# Mutations in a minibinder directed at a CHAP domain-containing protein

The starting design was an 85-residue minibinder, modelled against a CHAP domain-containing protein from Eubacteriales (the target sequence may represent a single domain).

Target sequence: MSLSTFVQTANGEVGYTEGPNNDTKYGLWFGLNYQPWCSIFVAWCANEAGILTTAATASEPNVYKTASVQTLYNWYASNRRNLTPSTNPSSANYPKVGDLAFIDGTSNHVGIIVAVSSTSITTVEGNISDQVTKVTYSMSTLRNSNGNTISYLGSNNTHY

Starting binder: SPASRRAALRRLKRLLRRLAEEGLTQSTQREIGILLRSPEGRELGPADLEAARDFALEAHRASGGAADRDLFVQPVDVIVEHPHQ

This is the structural model for those sequences.
């Protein structure tokens, strides 16, 4: 089970639409259904890939099991796996496929980076317009067309 | 309206107390989700949601639910993070 499976699993879910009131297979699996589910979706994909953990400390590519975006960020920070993204491809903080993207701060939203090019970053994000959705961010600004910004990365790669 | 907003806050607090005292049942989770996505629930602002969170955490503490604390905190934090999603 691997980081590549994590990315493939996320991509395979694109187009999934919630039932009424945030009713999702991800929430049902997690035991917290009928709730906002972006972090739950990340956990679900990690579980399918065999990289989900409940441990307080873990190295890449493990992803912490939580429903809370802020708790997820805090876990990455406590493990020194939180990064301020750099748009310079020579930087250790350049976004990589498989990283988490924390959107608009540390507690708002989270997605999985599934593609990176010199001009764009593509995520798969749960609970975007009630769906699992691909979202494209400009590499030069780290912003999408709605003005949402990748504020931090959660490293699931070895950044050297 | 102010009256409908206050009523929504009281109901949210009641449902969160139920979670704290009775556990994370799907029926109570569903009722909370329905409330937060309802027109009256959408009138709740950040201050209302923080008050509901504080109330819920105190109710959990008072109930002696220490073994369930990590599980209980998650839905309460999600409510503050993404109240109407």

The binder rested mainly on target loops. Its helix 2 lay against target Asn21 and the stretch from Gly31 to Tyr34, its helix 5 met target Phe30, Leu32, Pro36 and Ala67 to Gln70, and its C-terminal tail reached target Asn22, Pro36 and Asn108.

All structures, and all judgements of whether binding rose, fell or held, were computed rather than measured. Each mutant was compared with its parent, the best design at that point, beginning with the starting design. Mutations always refer to the binder.

1. R30M replaced a helix 2 arginine that lay against target Tyr34. Predicted affinity was essentially unchanged, and the parent was retained. Methionine preserved the contact, suggesting that a long, flexible chain could serve beside the aromatic ring without a positive charge.

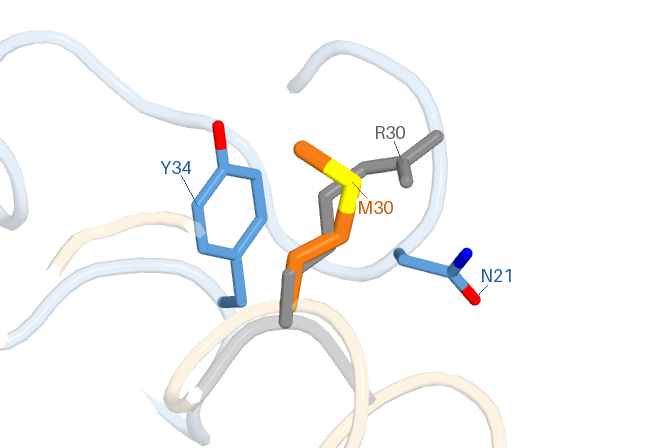
R30M with target Asn21 and Tyr34; in the close-ups the old side chain is gray, the new one orange and target residues blue. Throughout, dashed lines are the polar contacts of just the one model drawn; the text counts only contacts that most of the models share.

2. R30I exchanged the same arginine, with its Tyr34 contact, for isoleucine. The mutant ranked lower, and its position on the target was uncertain. Since methionine was tolerated, shape was a likelier cause than lost charge: isoleucine is shorter and branches next to the backbone.

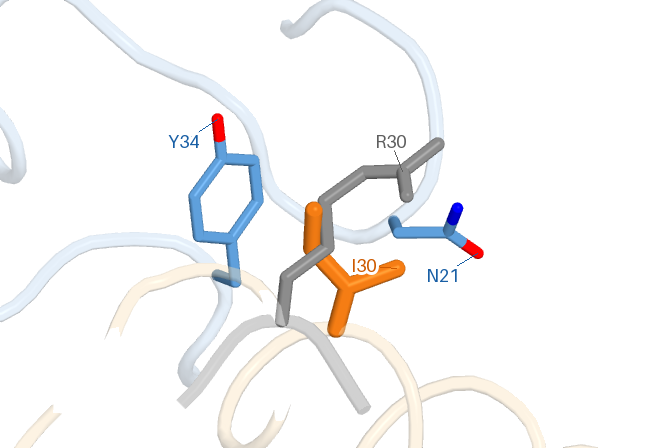
R30I with target Asn21 and Tyr34.

3. H82L altered a tail histidine that touched target Pro36 and Asn108 and hydrogen-bonded to the latter's backbone. Predicted affinity fell. No reliable binding arrangement emerged, but a wholly nonpolar side chain may have been ill suited to this partly polar site.

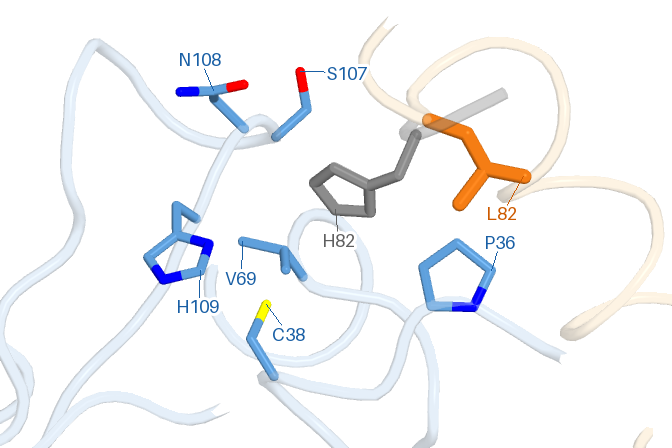
H82L, laid onto the parent's pose, with target Pro36, Asn108 and neighbouring residues.

4. R30F/H82M changed both the arginine beside target Tyr34 and the histidine beside target Pro36 and Asn108. This mutant ranked far lower and could not be placed with confidence. A rigid ring at 30 or a nonpolar residue at 82 could have been responsible; their effects were not separated.

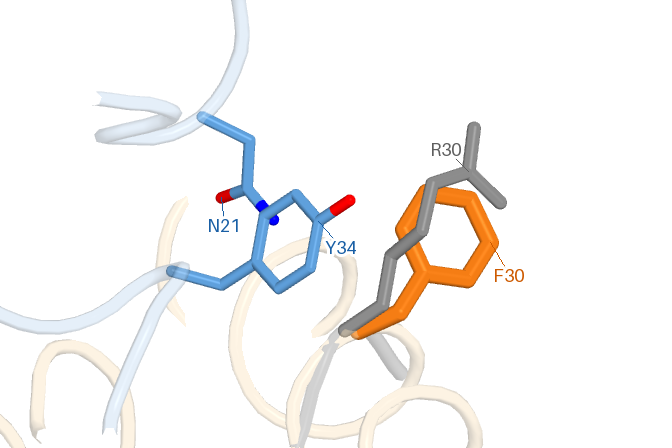
R30F, laid onto the parent's pose, with target Asn21 and Tyr34.

5. Q29H replaced a helix 2 glutamine that hydrogen-bonded to the backbone of target Gly31 and rested on Leu32. A large fall in predicted affinity followed, leaving the pose unresolved. Histidine can donate a hydrogen bond, but its ring perhaps lacked the reach and flexibility to meet this loop.

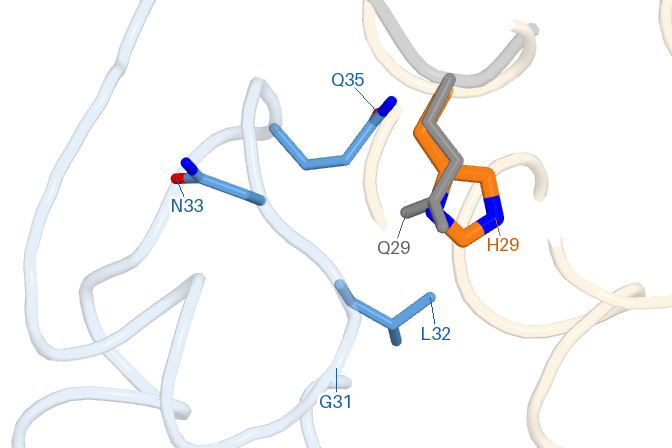
Q29H with target Gly31, Leu32, Asn33 and Gln35.

6. R37K/E81A paired mutations in helices 2 and 5. Arg37 had touched target Asn21 and formed a salt bridge with Glu18, while binder Glu81 had hydrogen-bonded to target Ser68 and the backbone of Val69 and Gln70. The ranking held level, and the parent stayed. Lys37 retained only the Asn21 contact, and Ala81 made no lasting contact. New interactions, including a hydrogen bond from binder Gln74 to target Thr66, may have compensated.

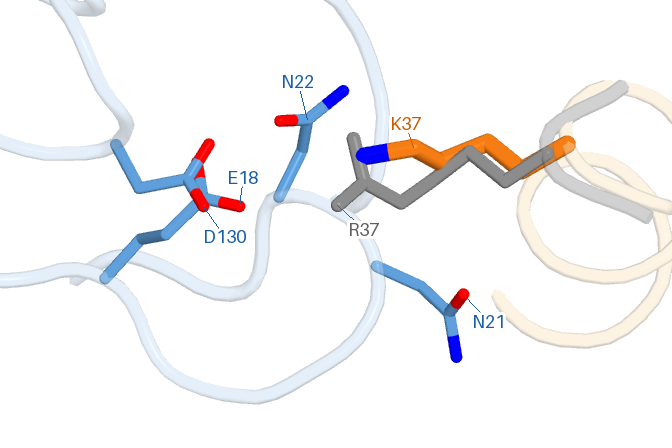
R37K with target Glu18, Asn21, Asn22 and Asp130.

7. I34M/D77F changed Ile34 in helix 2, which lay against target Asn21, and Asp77 in helix 5, which grazed target Ser68 and Thr71. Predicted affinity hardly moved, so neither mutation was adopted. Both new side chains only brushed the same partners, probably too lightly to profit from their nonpolar surfaces.

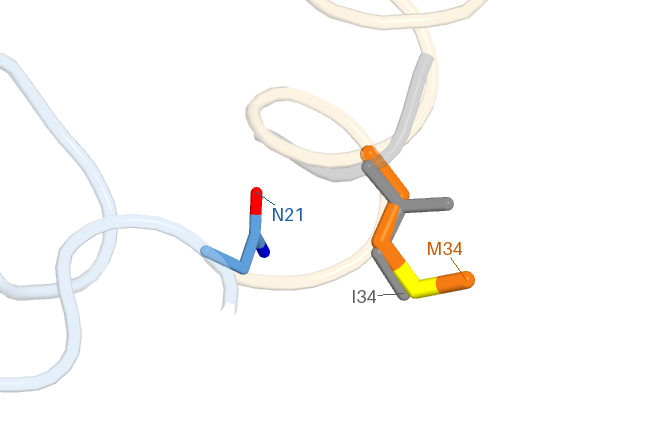
I34M with target Asn21.

8. Q29E put a carboxylate in place of the amide that bonded to target Gly31 beside Leu32. The mutant ranked far below the parent, with no dependable pose. Glutamate has nearly the shape of glutamine but cannot ordinarily donate a hydrogen bond, and its charge would probably be unwelcome near a backbone carbonyl.

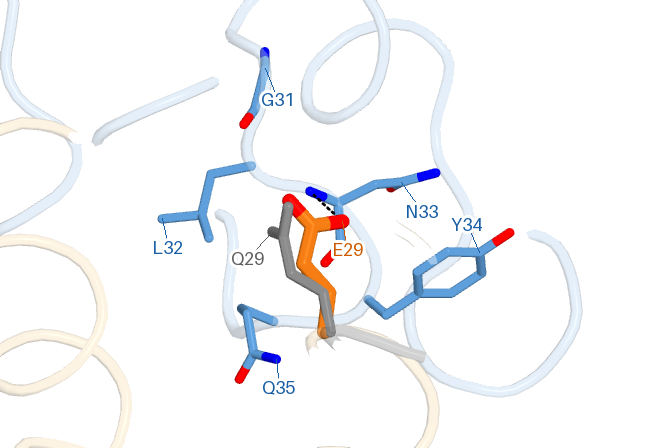
Q29E with target residues Gly31 to Gln35.

9. I34E/H82R introduced charges at the isoleucine touching target Asn21 and the histidine touching target Pro36 and Asn108. Predicted affinity rose, and this mutant became the parent. Glu34 only skimmed Asn21 and Arg82 had no persistent partner, although binder Val78 gained contact with target Leu32, and binder Pro83 with target Pro36. Neither mutation could be credited alone. The histidine's bond was evidently dispensable here, so polarity may have mattered more at 82 than any particular contact.

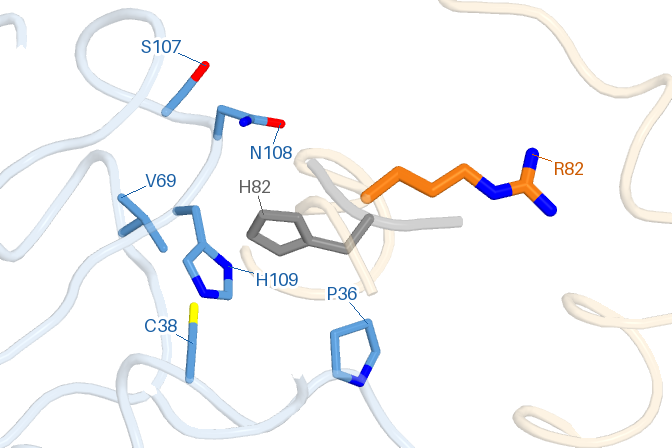
H82R with target Pro36, Asn108 and neighbouring residues.

10. R37N shortened an arginine that, in the new parent, touched and hydrogen-bonded to target Asn21 and Asn22. The mutant ranked higher and was carried forward. Asn37 kept only a contact with Asn21. Binder Arg82 settled against target Pro36, while binder Glu81 lost its bond to target Gln70. These contacts did not readily explain the gain.

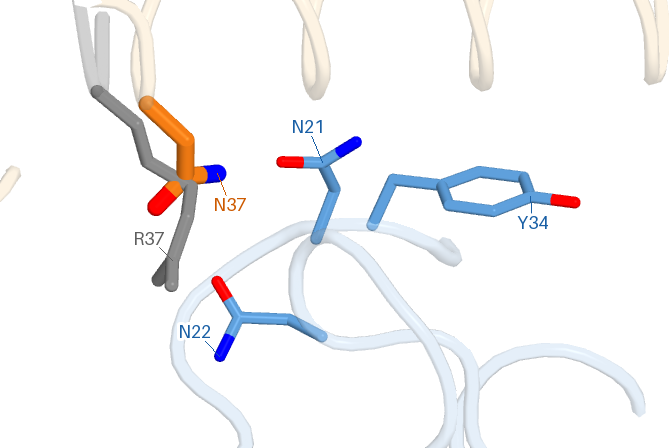
R37N with target Asn21, Asn22 and Tyr34.

11. P83L replaced a tail proline in light contact with target Pro36. Predicted affinity dropped sharply. Leu83 found no stable partner, and binder Gln29 and Val78 lost contact with target Tyr34 and Leu32, respectively. Proline restricts the backbone, so its value may have lain in holding the tail in shape.

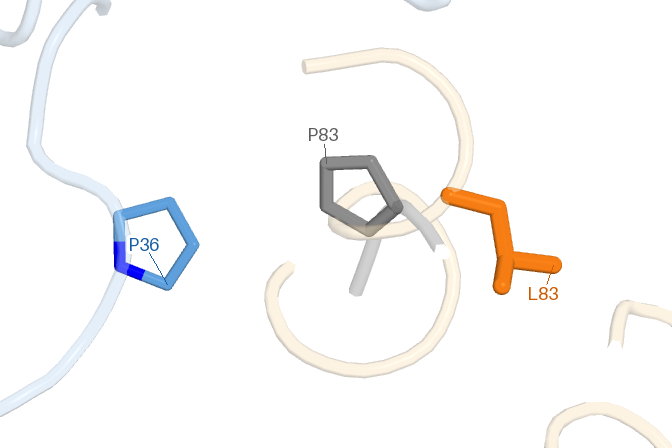
P83L with target Pro36.

12. P75L replaced a helix 5 proline that rested on target Leu32. This mutant ranked far higher and became the parent. Leu75 touched both Leu32 and Gln35 of the target, and binder Leu71 now met target Phe30 and Leu32, although binder Val78 left Leu32. Leucine probably covered this hydrophobic patch more fully, and restoring a backbone NH may also have made the helix more regular.

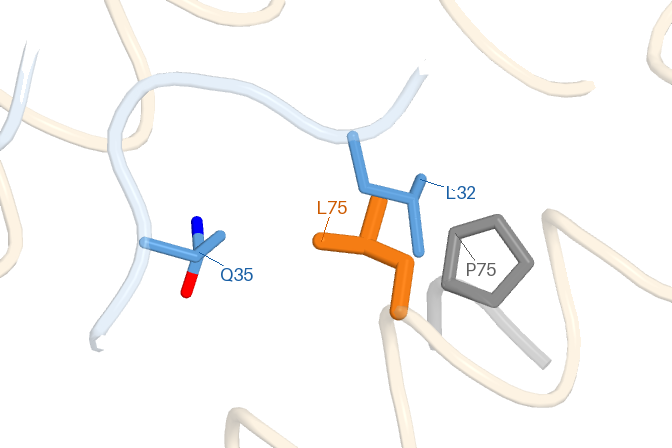
P75L with target Leu32 and Gln35.

13. R30V/N37T changed the arginine on target Tyr34 and the asparagine, which now only brushed target Asn21 and Asn22. Predicted affinity fell steeply. Val30 touched Asn21 instead of Tyr34, Thr37 made no consistent contact, and binder Gln29 lost its bonds to the backbone of target Gly31 and Asn33. Both new residues are β-branched and relatively unfavourable in helices, so either may have disturbed the seating of helix 2.

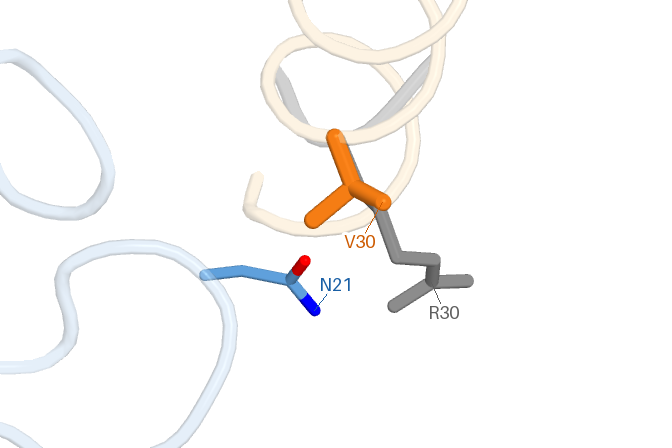
R30V with target Asn21, the parent binder being laid onto the new pose.

14. N37R/A59V restored arginine at the position near target Asn21 and Asn22 and enlarged a helix 4 alanine with no regular target contact. The ranking was about the same, and the parent was kept. Arg37 touched Asn21 and hydrogen-bonded to Asn22, while Val59 remained out of contact. As in mutant 10, additional bonding at 37 brought no evident advantage.

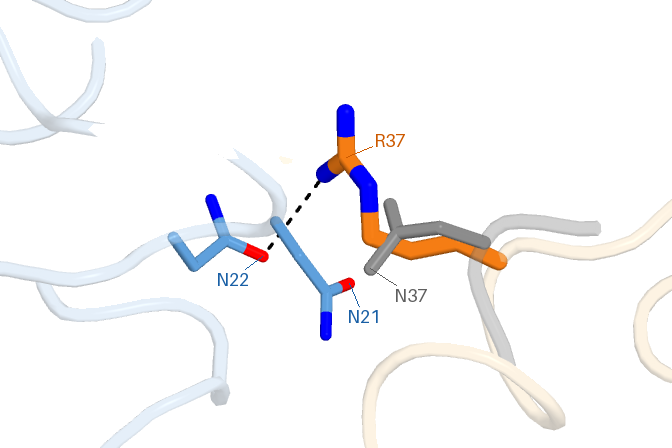
N37R with target Asn21 and Asn22.

15. E81K reversed the charge of a glutamate that hydrogen-bonded to target Ser68 and the backbone of Val69 and Gln70, and also touched Ser107. Predicted affinity declined. Lys81 held none of these contacts, plausibly because it cannot accept hydrogen bonds from a hydroxyl or backbone NH groups. Alanine had been tolerated in mutant 6, however, so lysine's charge or length, or the different parent, may also have mattered.

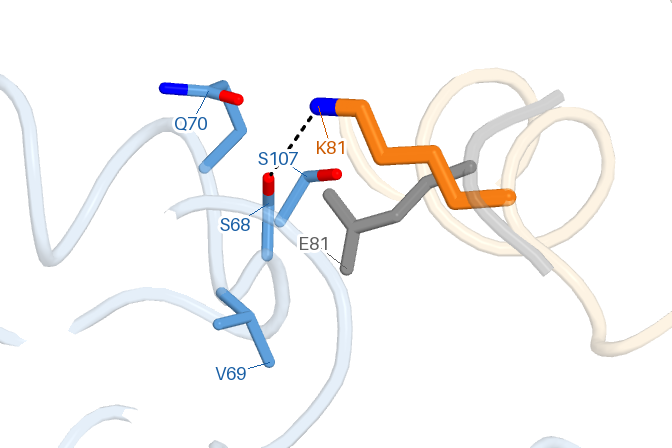
E81K with target Ser68, Val69, Gln70 and Ser107.

16. Q74M/E81Q altered helix 5 at Gln74, which touched target Phe30 and bonded to the Ala67 backbone, and at Glu81, which engaged target Ser68 to Gln70. The pair ranked lower. Met74 contacted target Phe30, Leu32, Thr66 and Ala67 but lacked the hydrogen bond, and Gln81 kept only its bond to Ser68. Binder His84 also lost its hold on target Asn108 and His109. Broader packing apparently did not offset these losses, though neither mutation was isolated.

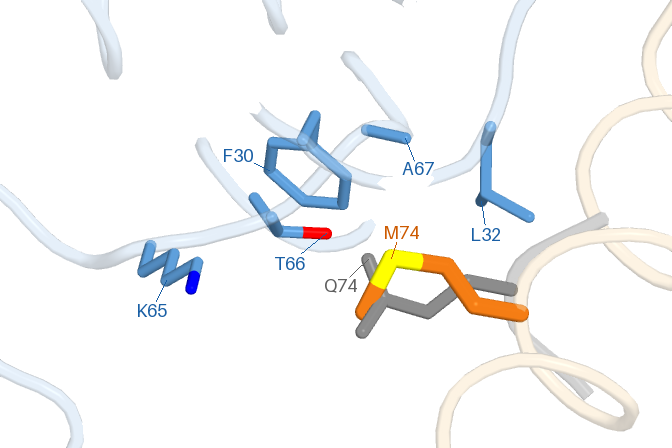
Q74M with target Phe30, Leu32, Lys65, Thr66 and Ala67.

17. Q29M/G33N changed Gln29, by then bonded to the backbone of target Gly31 and Asn33 and lying against Tyr34, and binder Gly33, which grazed target Asn21, Tyr34 and Gln35. There was a fall in predicted affinity. Met29 touched target Leu32 and bonded to Gln35 through its own backbone, while the new asparagine bonded to the backbone of target Asn21 and Tyr34. These interactions may have been a poor exchange for those of the glutamine amide.

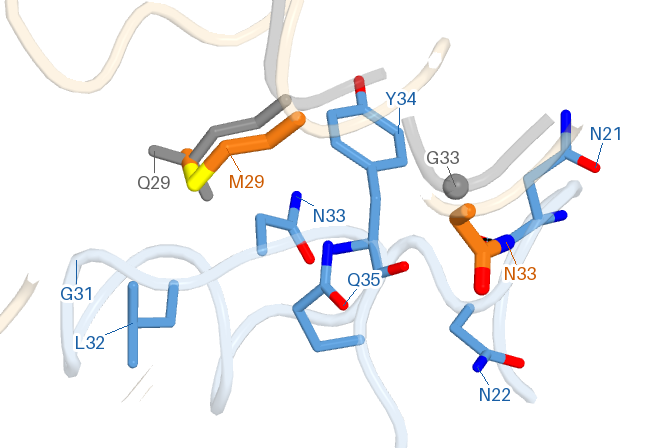
Q29M/G33N with target Asn21, Asn22 and Gly31 to Gln35.

18. Q26R/Q29R replaced two helix 2 glutamines, the first lightly touching target Leu28, Asn33 and Tyr34, the second bonded to target Gly31 and Asn33. The mutant ranked below the parent. Arg26 remained peripheral, and Arg29 kept the Gly31 bond but lost the Asn33 bond and the Tyr34 contact. Donating a hydrogen bond therefore seemed insufficient at 29, although Arg26 may have contributed to the decline.

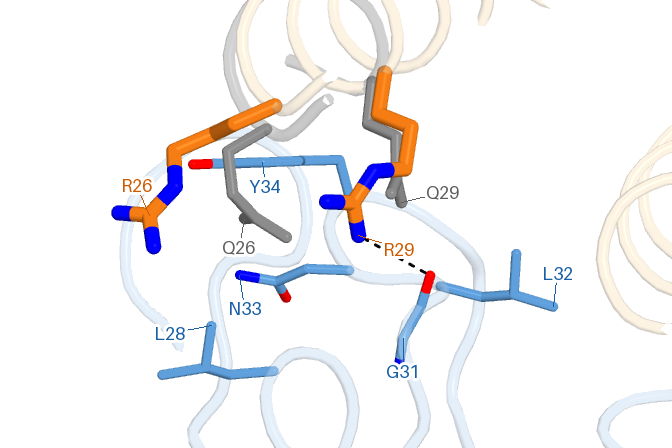
Q26R/Q29R with target Leu28 and Gly31 to Tyr34.

The best design overall was mutant 12, carrying I34E/R37N/P75L/H82R. It ranked far higher than the starting design, and its interface was predicted with confidence.

Final binder: SPASRRAALRRLKRLLRRLAEEGLTQSTQREIGELLNSPEGRELGPADLEAARDFALEAHRASGGAADRDLFVQLVDVIVERPHQ

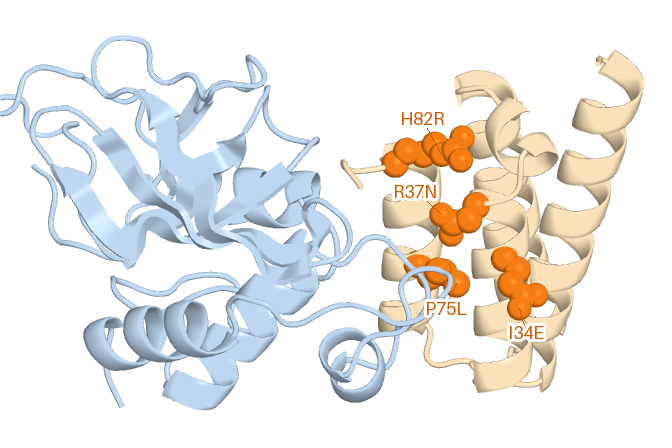
The final complex, with the target pale blue, the binder pale orange and side chains that differ from the start as orange spheres.

The predictions favoured hydrophobic coverage of target Phe30 and Leu32, supplied by binder Leu75 and Leu71, surrounded by hydrogen bonds to exposed target backbone. Glutamine was preferred at binder position 29, facing target Gly31 and Asn33, and every mutant that replaced it ranked lower. Binder Gln74 bonded to target Ala67, and Glu81 suited target Ser68 to Gln70, although the evidence for Gln74, and for an actual need for Glu81, was weaker. Beside target Tyr34, position 30 appeared to need a long, unbranched chain such as arginine or methionine.

In the tail, the predictions favoured proline at 83, next to target Pro36, and possibly a polar residue at 82, while binder His84 met target Asn108, His109 and Asn127. Positions 34 and 37, near target Asn21, were more permissive, and a salt bridge to target Glu18 was not required. The choices to avoid, on these predictions, were histidine or glutamate at 29, isoleucine and probably valine at 30, proline at 75, lysine at 81, and leucine at 82 or 83.